# Designing a minibinder against an ArsR-family regulator

The target is an ArsR-family DNA-binding transcriptional regulator from Bacillota.

Target sequence: MKKSIDIRISAPMEFLNSLFALGTDKGFIEMIRAFDLEPNAKITGMLQEMKKTLSHYIQQELTYFFDSSGLGFILYKYIVHNPTLDKVNEIIDQVQQDTADEFVFKIIESVCKNTLPERGTPAYKAFKGKQLKLLQLIQDTKFQDENRKSRVIEAVENPEEIKQRFTLLLNRLNTVAFTPFEDEIIKNIETEKPRYDAMLKDNPDLFISQYLNIDSLKDHPPGYVLHLSFFKYVSCHAYSSYQENVRDWFVLGIYSELLFNDSAIAERQAHFFKVLSDVNRIAIIRLLSERPWFGQELAEALNISPPTVSYHIGFLQQIGVVSFTRTENRFYYELDRDKLLRPLDDFLKSF

Starting binder: NSHIRFSLRYARKLLDRLENPGGLTNIEISVKIWLLKRQLDFLERKLSKSDPNLPEVKDWRRRFEEIERKYGGLDAEFEFSR

In silico complex, binder last:
Amino acid sequence: MKKSIDIRISAPMEFLNSLFALGTDKGFIEMIRAFDLEPNAKITGMLQEMKKTLSHYIQQELTYFFDSSGLGFILYKYIVHNPTLDKVNEIIDQVQQDTADEFVFKIIESVCKNTLPERGTPAYKAFKGKQLKLLQLIQDTKFQDENRKSRVIEAVENPEEIKQRFTLLLNRLNTVAFTPFEDEIIKNIETEKPRYDAMLKDNPDLFISQYLNIDSLKDHPPGYVLHLSFFKYVSCHAYSSYQENVRDWFVLGIYSELLFNDSAIAERQAHFFKVLSDVNRIAIIRLLSERPWFGQELAEALNISPPTVSYHIGFLQQIGVVSFTRTENRFYYELDRDKLLRPLDDFLKSF
Amino acid sequence: NSHIRFSLRYARKLLDRLENPGGLTNIEISVKIWLLKRQLDFLERKLSKSDPNLPEVKDWRRRFEEIERKYGGLDAEFEFSR
Repeated sequence: MKKSIDIRISAPMEFLNSLFALGTDKGFIEMIRAFDLEPNAKITGMLQEMKKTLSHYIQQELTYFFDSSGLGFILYKYIVHNPTLDKVNEIIDQVQQDTADEFVFKIIESVCKNTLPERGTPAYKAFKGKQLKLLQLIQDTKFQDENRKSRVIEAVENPEEIKQRFTLLLNRLNTVAFTPFEDEIIKNIETEKPRYDAMLKDNPDLFISQYLNIDSLKDHPPGYVLHLSFFKYVSCHAYSSYQENVRDWFVLGIYSELLFNDSAIAERQAHFFKVLSDVNRIAIIRLLSERPWFGQELAEALNISPPTVSYHIGFLQQIGVVSFTRTENRFYYELDRDKLLRPLDDFLKSF
Repeated sequence: NSHIRFSLRYARKLLDRLENPGGLTNIEISVKIWLLKRQLDFLERKLSKSDPNLPEVKDWRRRFEEIERKYGGLDAEFEFSR
């Protein structure tokens, strides 16, 4: 059966990724440097500004739920099972609408899946809302992380408290940390999206094997969503819906290409310069350096057809130099100066 | 092809570094384990059964598994949410 991957930008999934980036006990910047990479100034500056908005109490709660032992990962279930909800506050409302027992049972389904009876059986259903049974199930489950086990126990013993603390944290982080930067985050992803669209189109088997690290897509009739992520940076993750009528998800960092390509650095440099080596594309870059332009304005200014502008813009988008923005039923193009200037600077510094 | 050649070179480099990890932090070890696993997974998928490199890649897999046992608690930490 032929399967499809739908590359999308999900604000709720990116919100979740931002919480992991802010809450990591390993340090987000230190992890990128462990890949022998320097994080770009956009992400380091943004994380600093996000952290400045948070009280000490909120930072402690962020660590509790979103460090390597935290249970905040469970938000993914609300996102994947509600794919038509595209706003963060709508997903938070889903968490709040669950009872505390439903919330905790979602956690148990994730962390004790290998110890639970078969899904849908009376034995499986007998655990829901039964504190003593859940505590015994946790005792019978092998945990590699004792801190995570301790937090699961805390959630089972204090379901209302943990759910309320989680909901409070999510609302606060959305309001003061994520929402102020959401447009900038989405713009950074949109700048990179055409490159990943092209990779998937041009060589889907290589994309699946190398970027998603799987042999093939499983037969899953609803198909797959791939969320491109700014905060995942170079890493990836897969989320199963465990439902035949709901799409499964991948999350892929927008800078993942950096992991796979010593010779692709040279090939990217060569392609970058090849794209820049056209008279019309140089003229487009010069006009966009002054202000954003609508495509018809570019066509008129350059005395070329609108389809010819779109053709050239496609190459500039593929290398990330031009981004595409919709406003008031119109589309305009904008220069990403960092995406233009950084590769030139990097090339010059290599001498 | 060029992707296979890159992965062969990179997997060897990562494996050699992990077998001599002096000076690496736990985060750096965790990242290199993750990267090496991905390179080995890719190579094992893409090399034909008759490829002359396949025996060496299988040897690298065995050596990787020993490293993974030694550092086993570290793999999940760099992925932010596992």

Every structure and every verdict on binding here comes from prediction, not measurement.

## Step 1: K32R

Problem: With the starting binder as the baseline, what does K32R do in helix 2?

Solution: Predicted binding is far weaker, so the baseline stays. Binder K32 forms a salt bridge with target D36, whereas the variant cannot be placed reliably. Arginine keeps the positive charge, so that contact does not explain the drop.

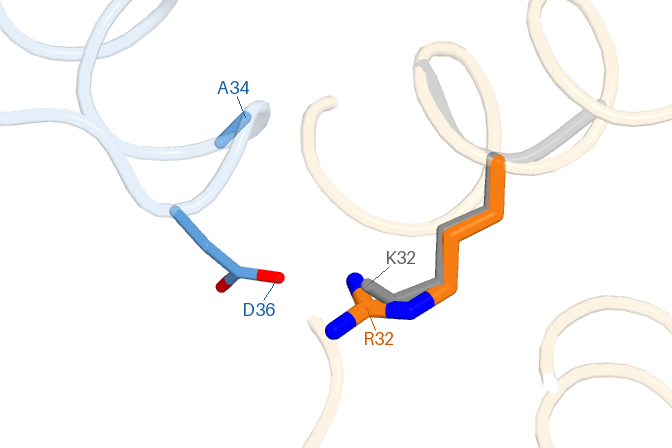
K32R overlaid on the baseline pose, with the old side chain gray, the new one orange, and target A34 and D36 blue. Only one of the repeated predictions is pictured each time, with dashes for its possible hydrogen bonds; only those that persist from model to model count as bonds in the text.

## Step 2: F6R and K32E

Problem: What if F6R in helix 1 accompanies K32E?

Solution: The pair is predicted to impair binding severely and is dropped. Binder F6 rests against target F260, N261 and D262; the variant's position is uncertain. Losing that ring could cost packing, and glutamate could repel target D36, but neither effect is isolated.

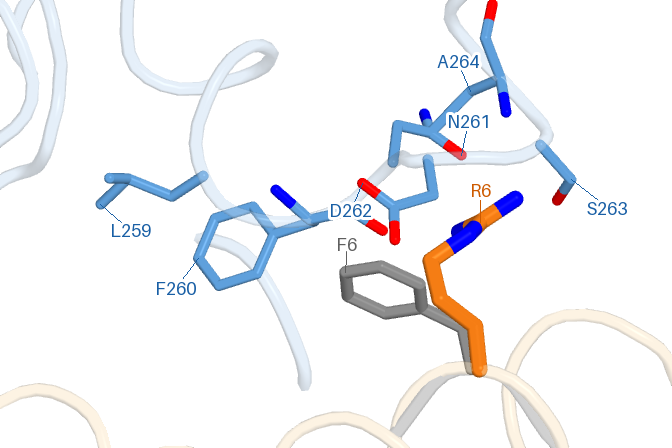
F6R overlaid on the baseline pose beside target F260, N261 and D262.

## Step 3: Y10V and D41L

Problem: How do Y10V in helix 1 and D41L in helix 2 fare?

Solution: Predicted binding is about the same, and neither is kept. Binder Y10 grazes target L259, while valine has no lasting partner. D41L trades a hydrogen bond to target N213 for packing along N213, I214 and D215. The binder also shifts, so gains and losses may cancel.

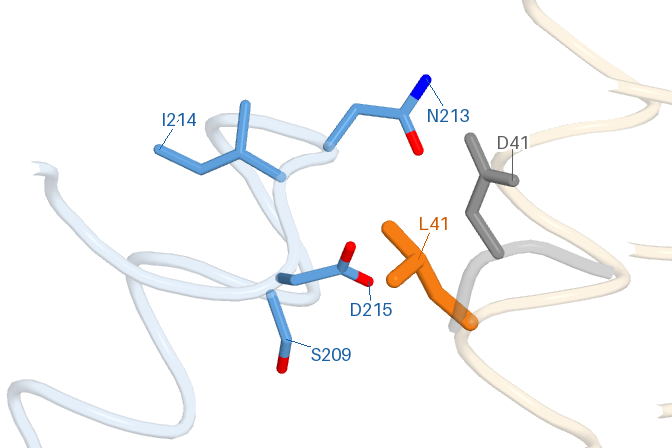
D41L beside target N213, I214 and D215.

## Step 4: Q39H and L47I

Problem: What follows from Q39H in helix 2 with L47I in a loop?

Solution: Predicted binding is stronger, and both enter the baseline. Binder Q39 only brushes target F260; histidine lies against it and hydrogen-bonds to the target L259 backbone. A polar ring plausibly suits this spot. Neither residue at binder position 47 holds a target contact, though an indirect contribution remains possible.

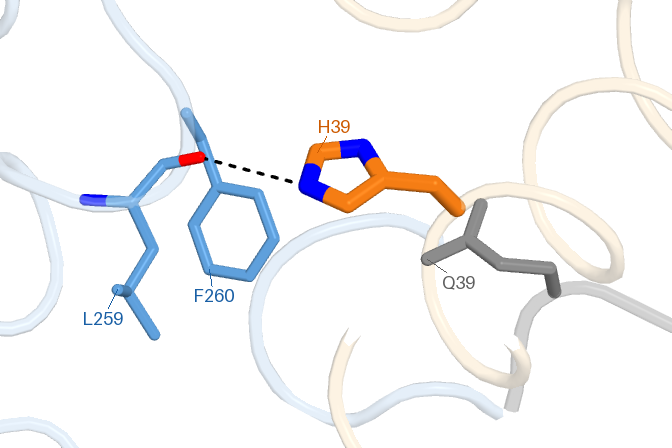
Q39H beside target L259 and F260.

## Step 5: E28W

Problem: What does E28W do in helix 2?

Solution: This replacement is predicted to impair binding greatly, so E28 stays. Binder E28 touches target A34 and forms a salt bridge with target K339. The variant has no dependable placement, perhaps because tryptophan removes the charge while adding bulk.

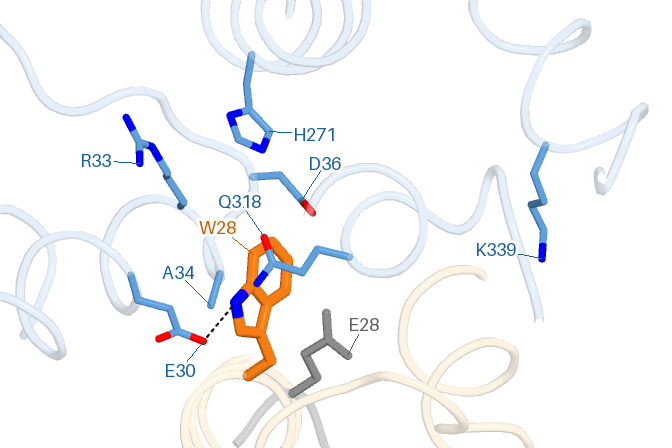
E28W near target A34, D36 and K339.

## Step 6: R45V and E79L

Problem: What about R45V in helix 2 with the loop replacement E79L?

Solution: Predicted binding is much weaker, and the baseline holds. Binder R45 hydrogen-bonds to target S209 and N213 and lies along I214 and D215, while binder E79 meets target H237. The variant's contacts are uncertain. Valine's short, nonpolar side chain cannot supply those bonds, a likely cost, though E79L may also matter.

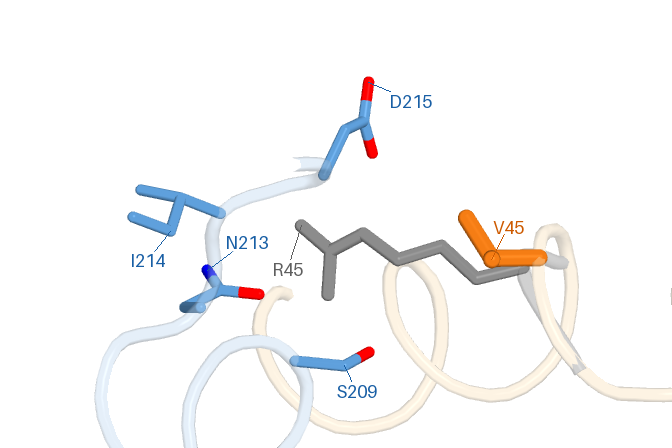
R45V overlaid on the baseline pose near target S209, N213 and D215.

## Step 7: F78M

Problem: How does F78M in helix 3 affect the design?

Solution: Predicted binding hardly moves, and F78 remains. Its ring contacts target M31, F35 and S235, and its backbone hydrogen-bonds to target H237. Methionine maintains none of these, suggesting that they contribute little.

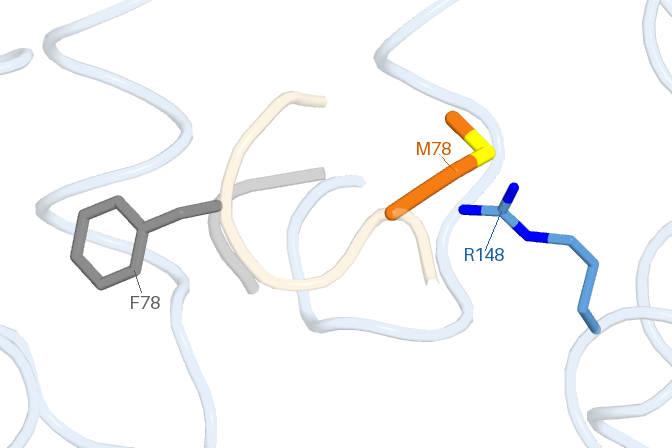
F78M near target R148, with the old binder overlaid on the new pose.

## Step 8: I27E and R38N

Problem: What happens when helix 2 takes I27E and R38N?

Solution: Together they are predicted to impair binding sharply, and both are discarded. Binder I27 nestles against target K26 and M31; binder R38 hydrogen-bonds to the backbone of target Q210 and Y211. No reliable arrangement emerges for the variant. Glutamate may disrupt nonpolar packing, asparagine may be too short, or both.

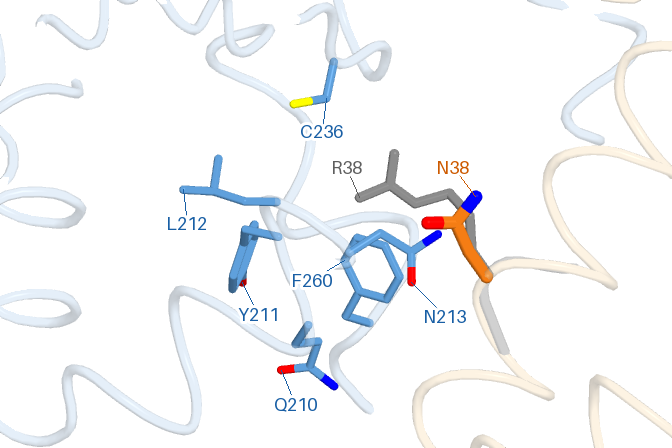
R38N overlaid on the baseline pose near target Q210, Y211 and N213.

## Step 9: K37F and K46Q

Problem: What comes of K37F and K46Q, both in helix 2?

Solution: Predicted binding is far weaker, so the lysines stay. Binder K37 merely skims target N213, as binder K46 does target D205 and S209, yet the variant lacks a trustworthy pose. Such faint contacts leave the loss unexplained.

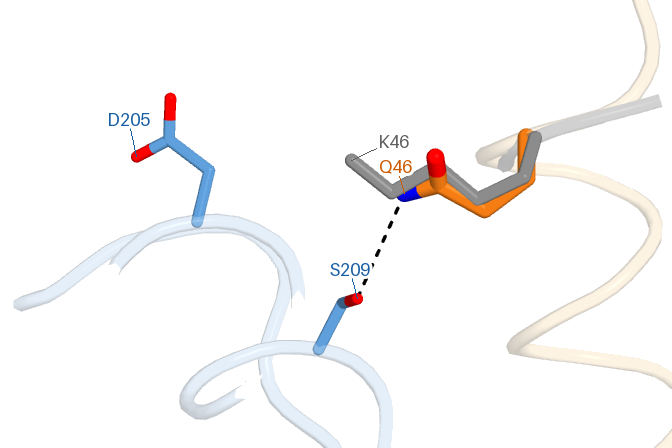
K46Q beside target D205 and S209.

## Step 10: F80D

Problem: What does the loop replacement F80D bring?

Solution: It is predicted to improve binding and joins the baseline. Binder F80 has no consistent partner, whereas aspartate touches target A238 and hydrogen-bonds to its backbone. Binder S81 also pairs backbone to backbone with A238, and binder D75 gains a salt bridge to target K26. The small polar residue may help the tail settle along this target strand.

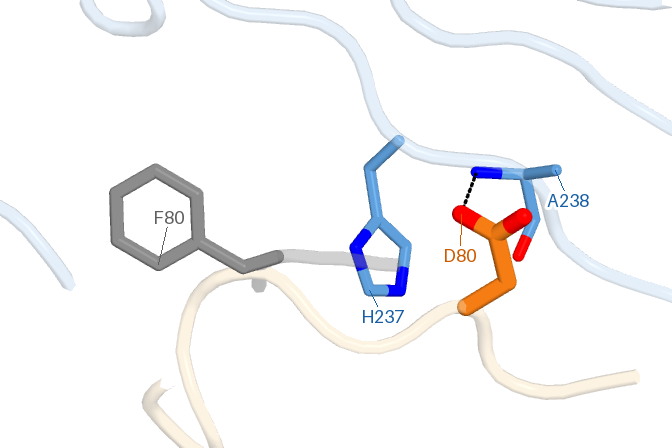
F80D beside target H237 and A238, with the old binder overlaid on the new pose.

## Step 11: Y10Q and K32R

Problem: How does Y10Q in helix 1 fare alongside K32R in helix 2?

Solution: Predicted binding is stronger, and both are carried forward. Y10Q exchanges glancing contacts with target F35, D36 and L259 for one with I265. Binder R32 keeps the salt bridge to target D36 and adds a hydrogen bond to the target A34 backbone, despite nearing positive target R342. Binder W34 and L35 gain packing against target F260, while binder D80 loses its hydrogen bond to target A238.

K32R alone does very poorly in step 1, so its effect seems to depend on Y10Q, the intervening replacements, or both.

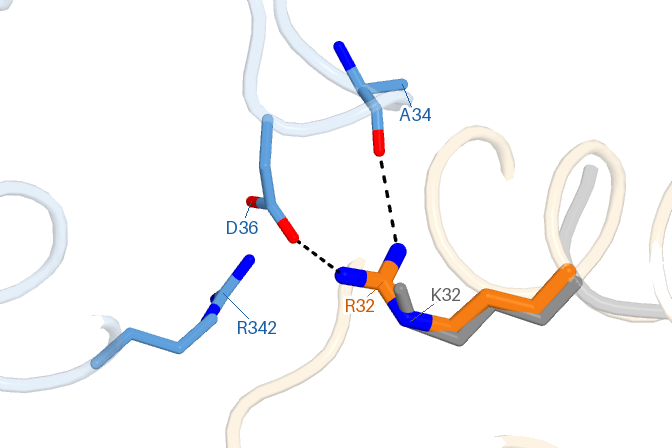
K32R among target A34, D36 and R342.

## Step 12: K46Y

Problem: What does K46Y do in helix 2?

Solution: Predicted binding is weaker, so K46 is retained. Lysine scarcely reaches target D205 and S209, while tyrosine leans on S209 and hydrogen-bonds to the backbone of target D205 and L206. Binder D41 loses packing against target N213, but other contacts appear, so the contacts offer no clear explanation.

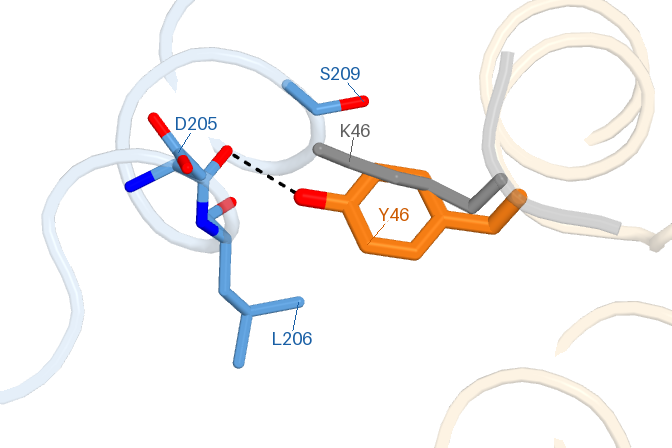
K46Y beside target D205, L206 and S209.

## Step 13: V31A

Problem: What results from V31A in helix 2?

Solution: Predicted binding is essentially unchanged, and the baseline keeps valine. Both side chains contact target A34 and F35. With alanine, binder L35 also reaches target F35, possibly compensating for the smaller residue.

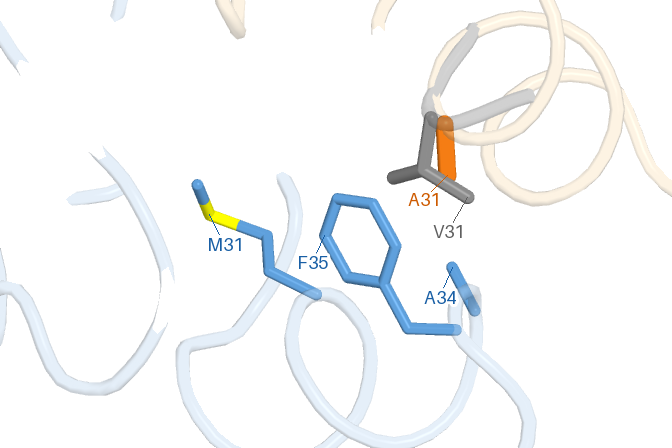
V31A beside target M31, A34 and F35.

## Step 14: I27A and R45K

Problem: How does the design respond to I27A and R45K in helix 2?

Solution: Predicted binding is much weaker, and neither is adopted. Binder I27 covers target K26, M31 and A34, and binder R45 hydrogen-bonds to target S209 and N213; the variant's placement is unresolved. Alanine offers less packing surface, and lysine lacks arginine's branched hydrogen-bonding group. Either could be responsible.

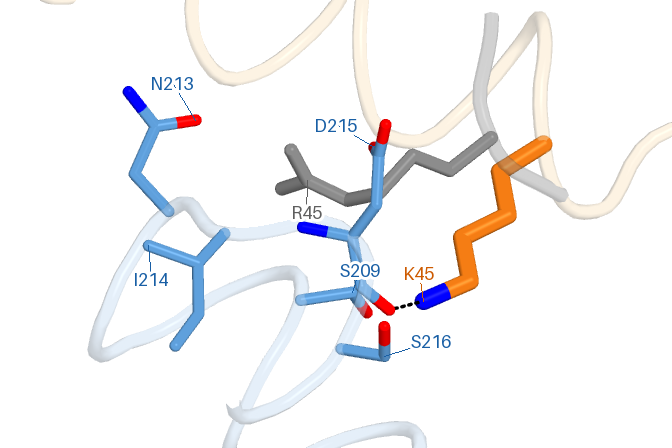
R45K near target S209, N213 and D215.

## Step 15: E77F and R82M

Problem: What about E77F in helix 3 with R82M at the binder's tail?

Solution: Predicted binding stays about level, leaving the baseline as it is. E77F keeps contact with target K26 and adds M31. Binder R82 hydrogen-bonds through its backbone to target K113 and Y242 but sits near positive R148; methionine instead meets target F73 and S110. Added packing and reduced repulsion may offset the lost bonds.

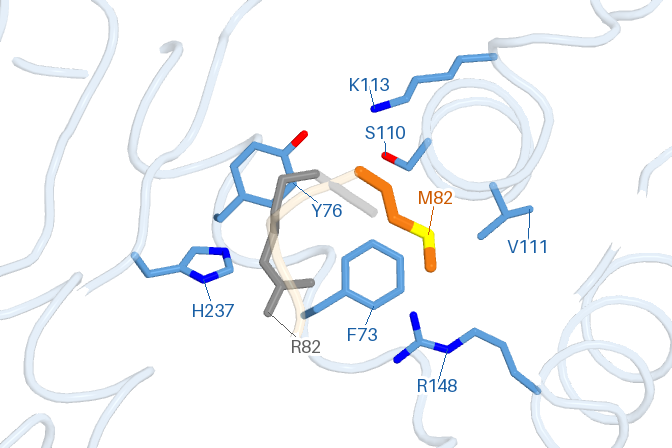
R82M near target F73, S110, K113 and R148.

## Step 16: L35K

Problem: What does L35K do in helix 2?

Solution: It is predicted to impair binding severely, so leucine stays. Binder L35 sits against target L259 and F260, and the variant cannot be positioned with confidence. Burying a charge against these nonpolar residues is probably costly.

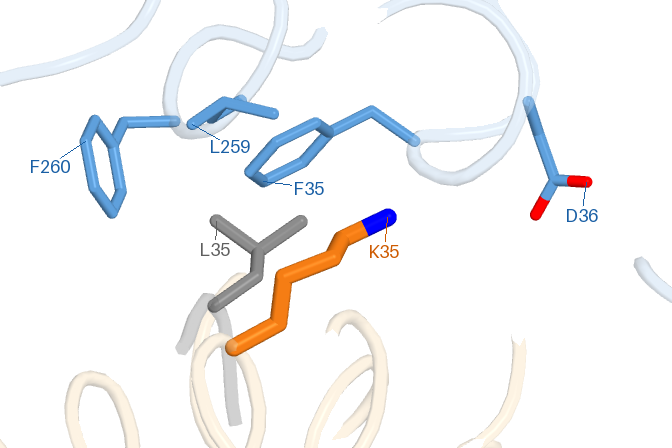
L35K near target F35, L259 and F260.

## What this target wants from a binder

The best design comes from step 11 and carries Y10Q, K32R, Q39H, L47I and F80D. Its predicted binding is far stronger than the starting binder's, with a confidently modelled interface.

Final binder: NSHIRFSLRQARKLLDRLENPGGLTNIEISVRIWLLKRHLDFLERKISKSDPNLPEVKDWRRRFEEIERKYGGLDAEFEDSR

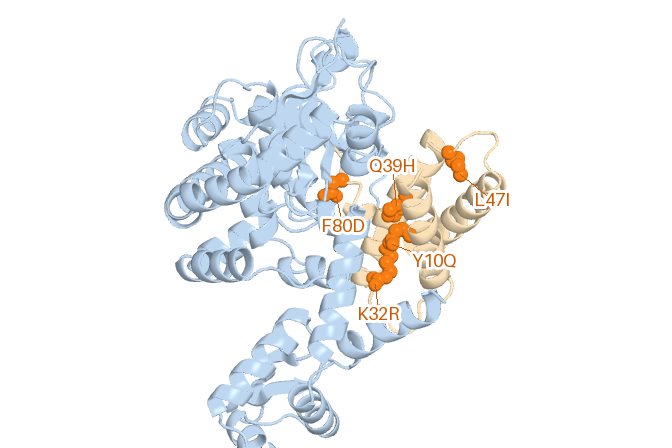
The final complex, with the target pale blue, the binder pale orange, and side chains that differ from the start as orange spheres.

The predictions favor an interface carried by binder helix 2. Against target L259 and F260, they prefer nonpolar leucine at binder position 35 and, tentatively, histidine at 39. Glutamate suits binder position 28, near positive target residues. Paired replacements suggest keeping a sizeable nonpolar residue at binder position 27, an aromatic ring at 6, and arginines at 38 and 45 to hydrogen-bond with the target's S209 to N213 stretch. Binder position 32 appears to need a positive charge facing target D36, with arginine favored only in the later setting. In the binder's tail, aspartate is preferred to phenylalanine at 80.

Binder positions 10, 31, 41, 77, 78 and 82 tolerate the replacements tried. The predictions argue against lysine at 35, tryptophan at 28, tyrosine at 46 and K37F with K46Q, and against assuming that more contacts make a better design.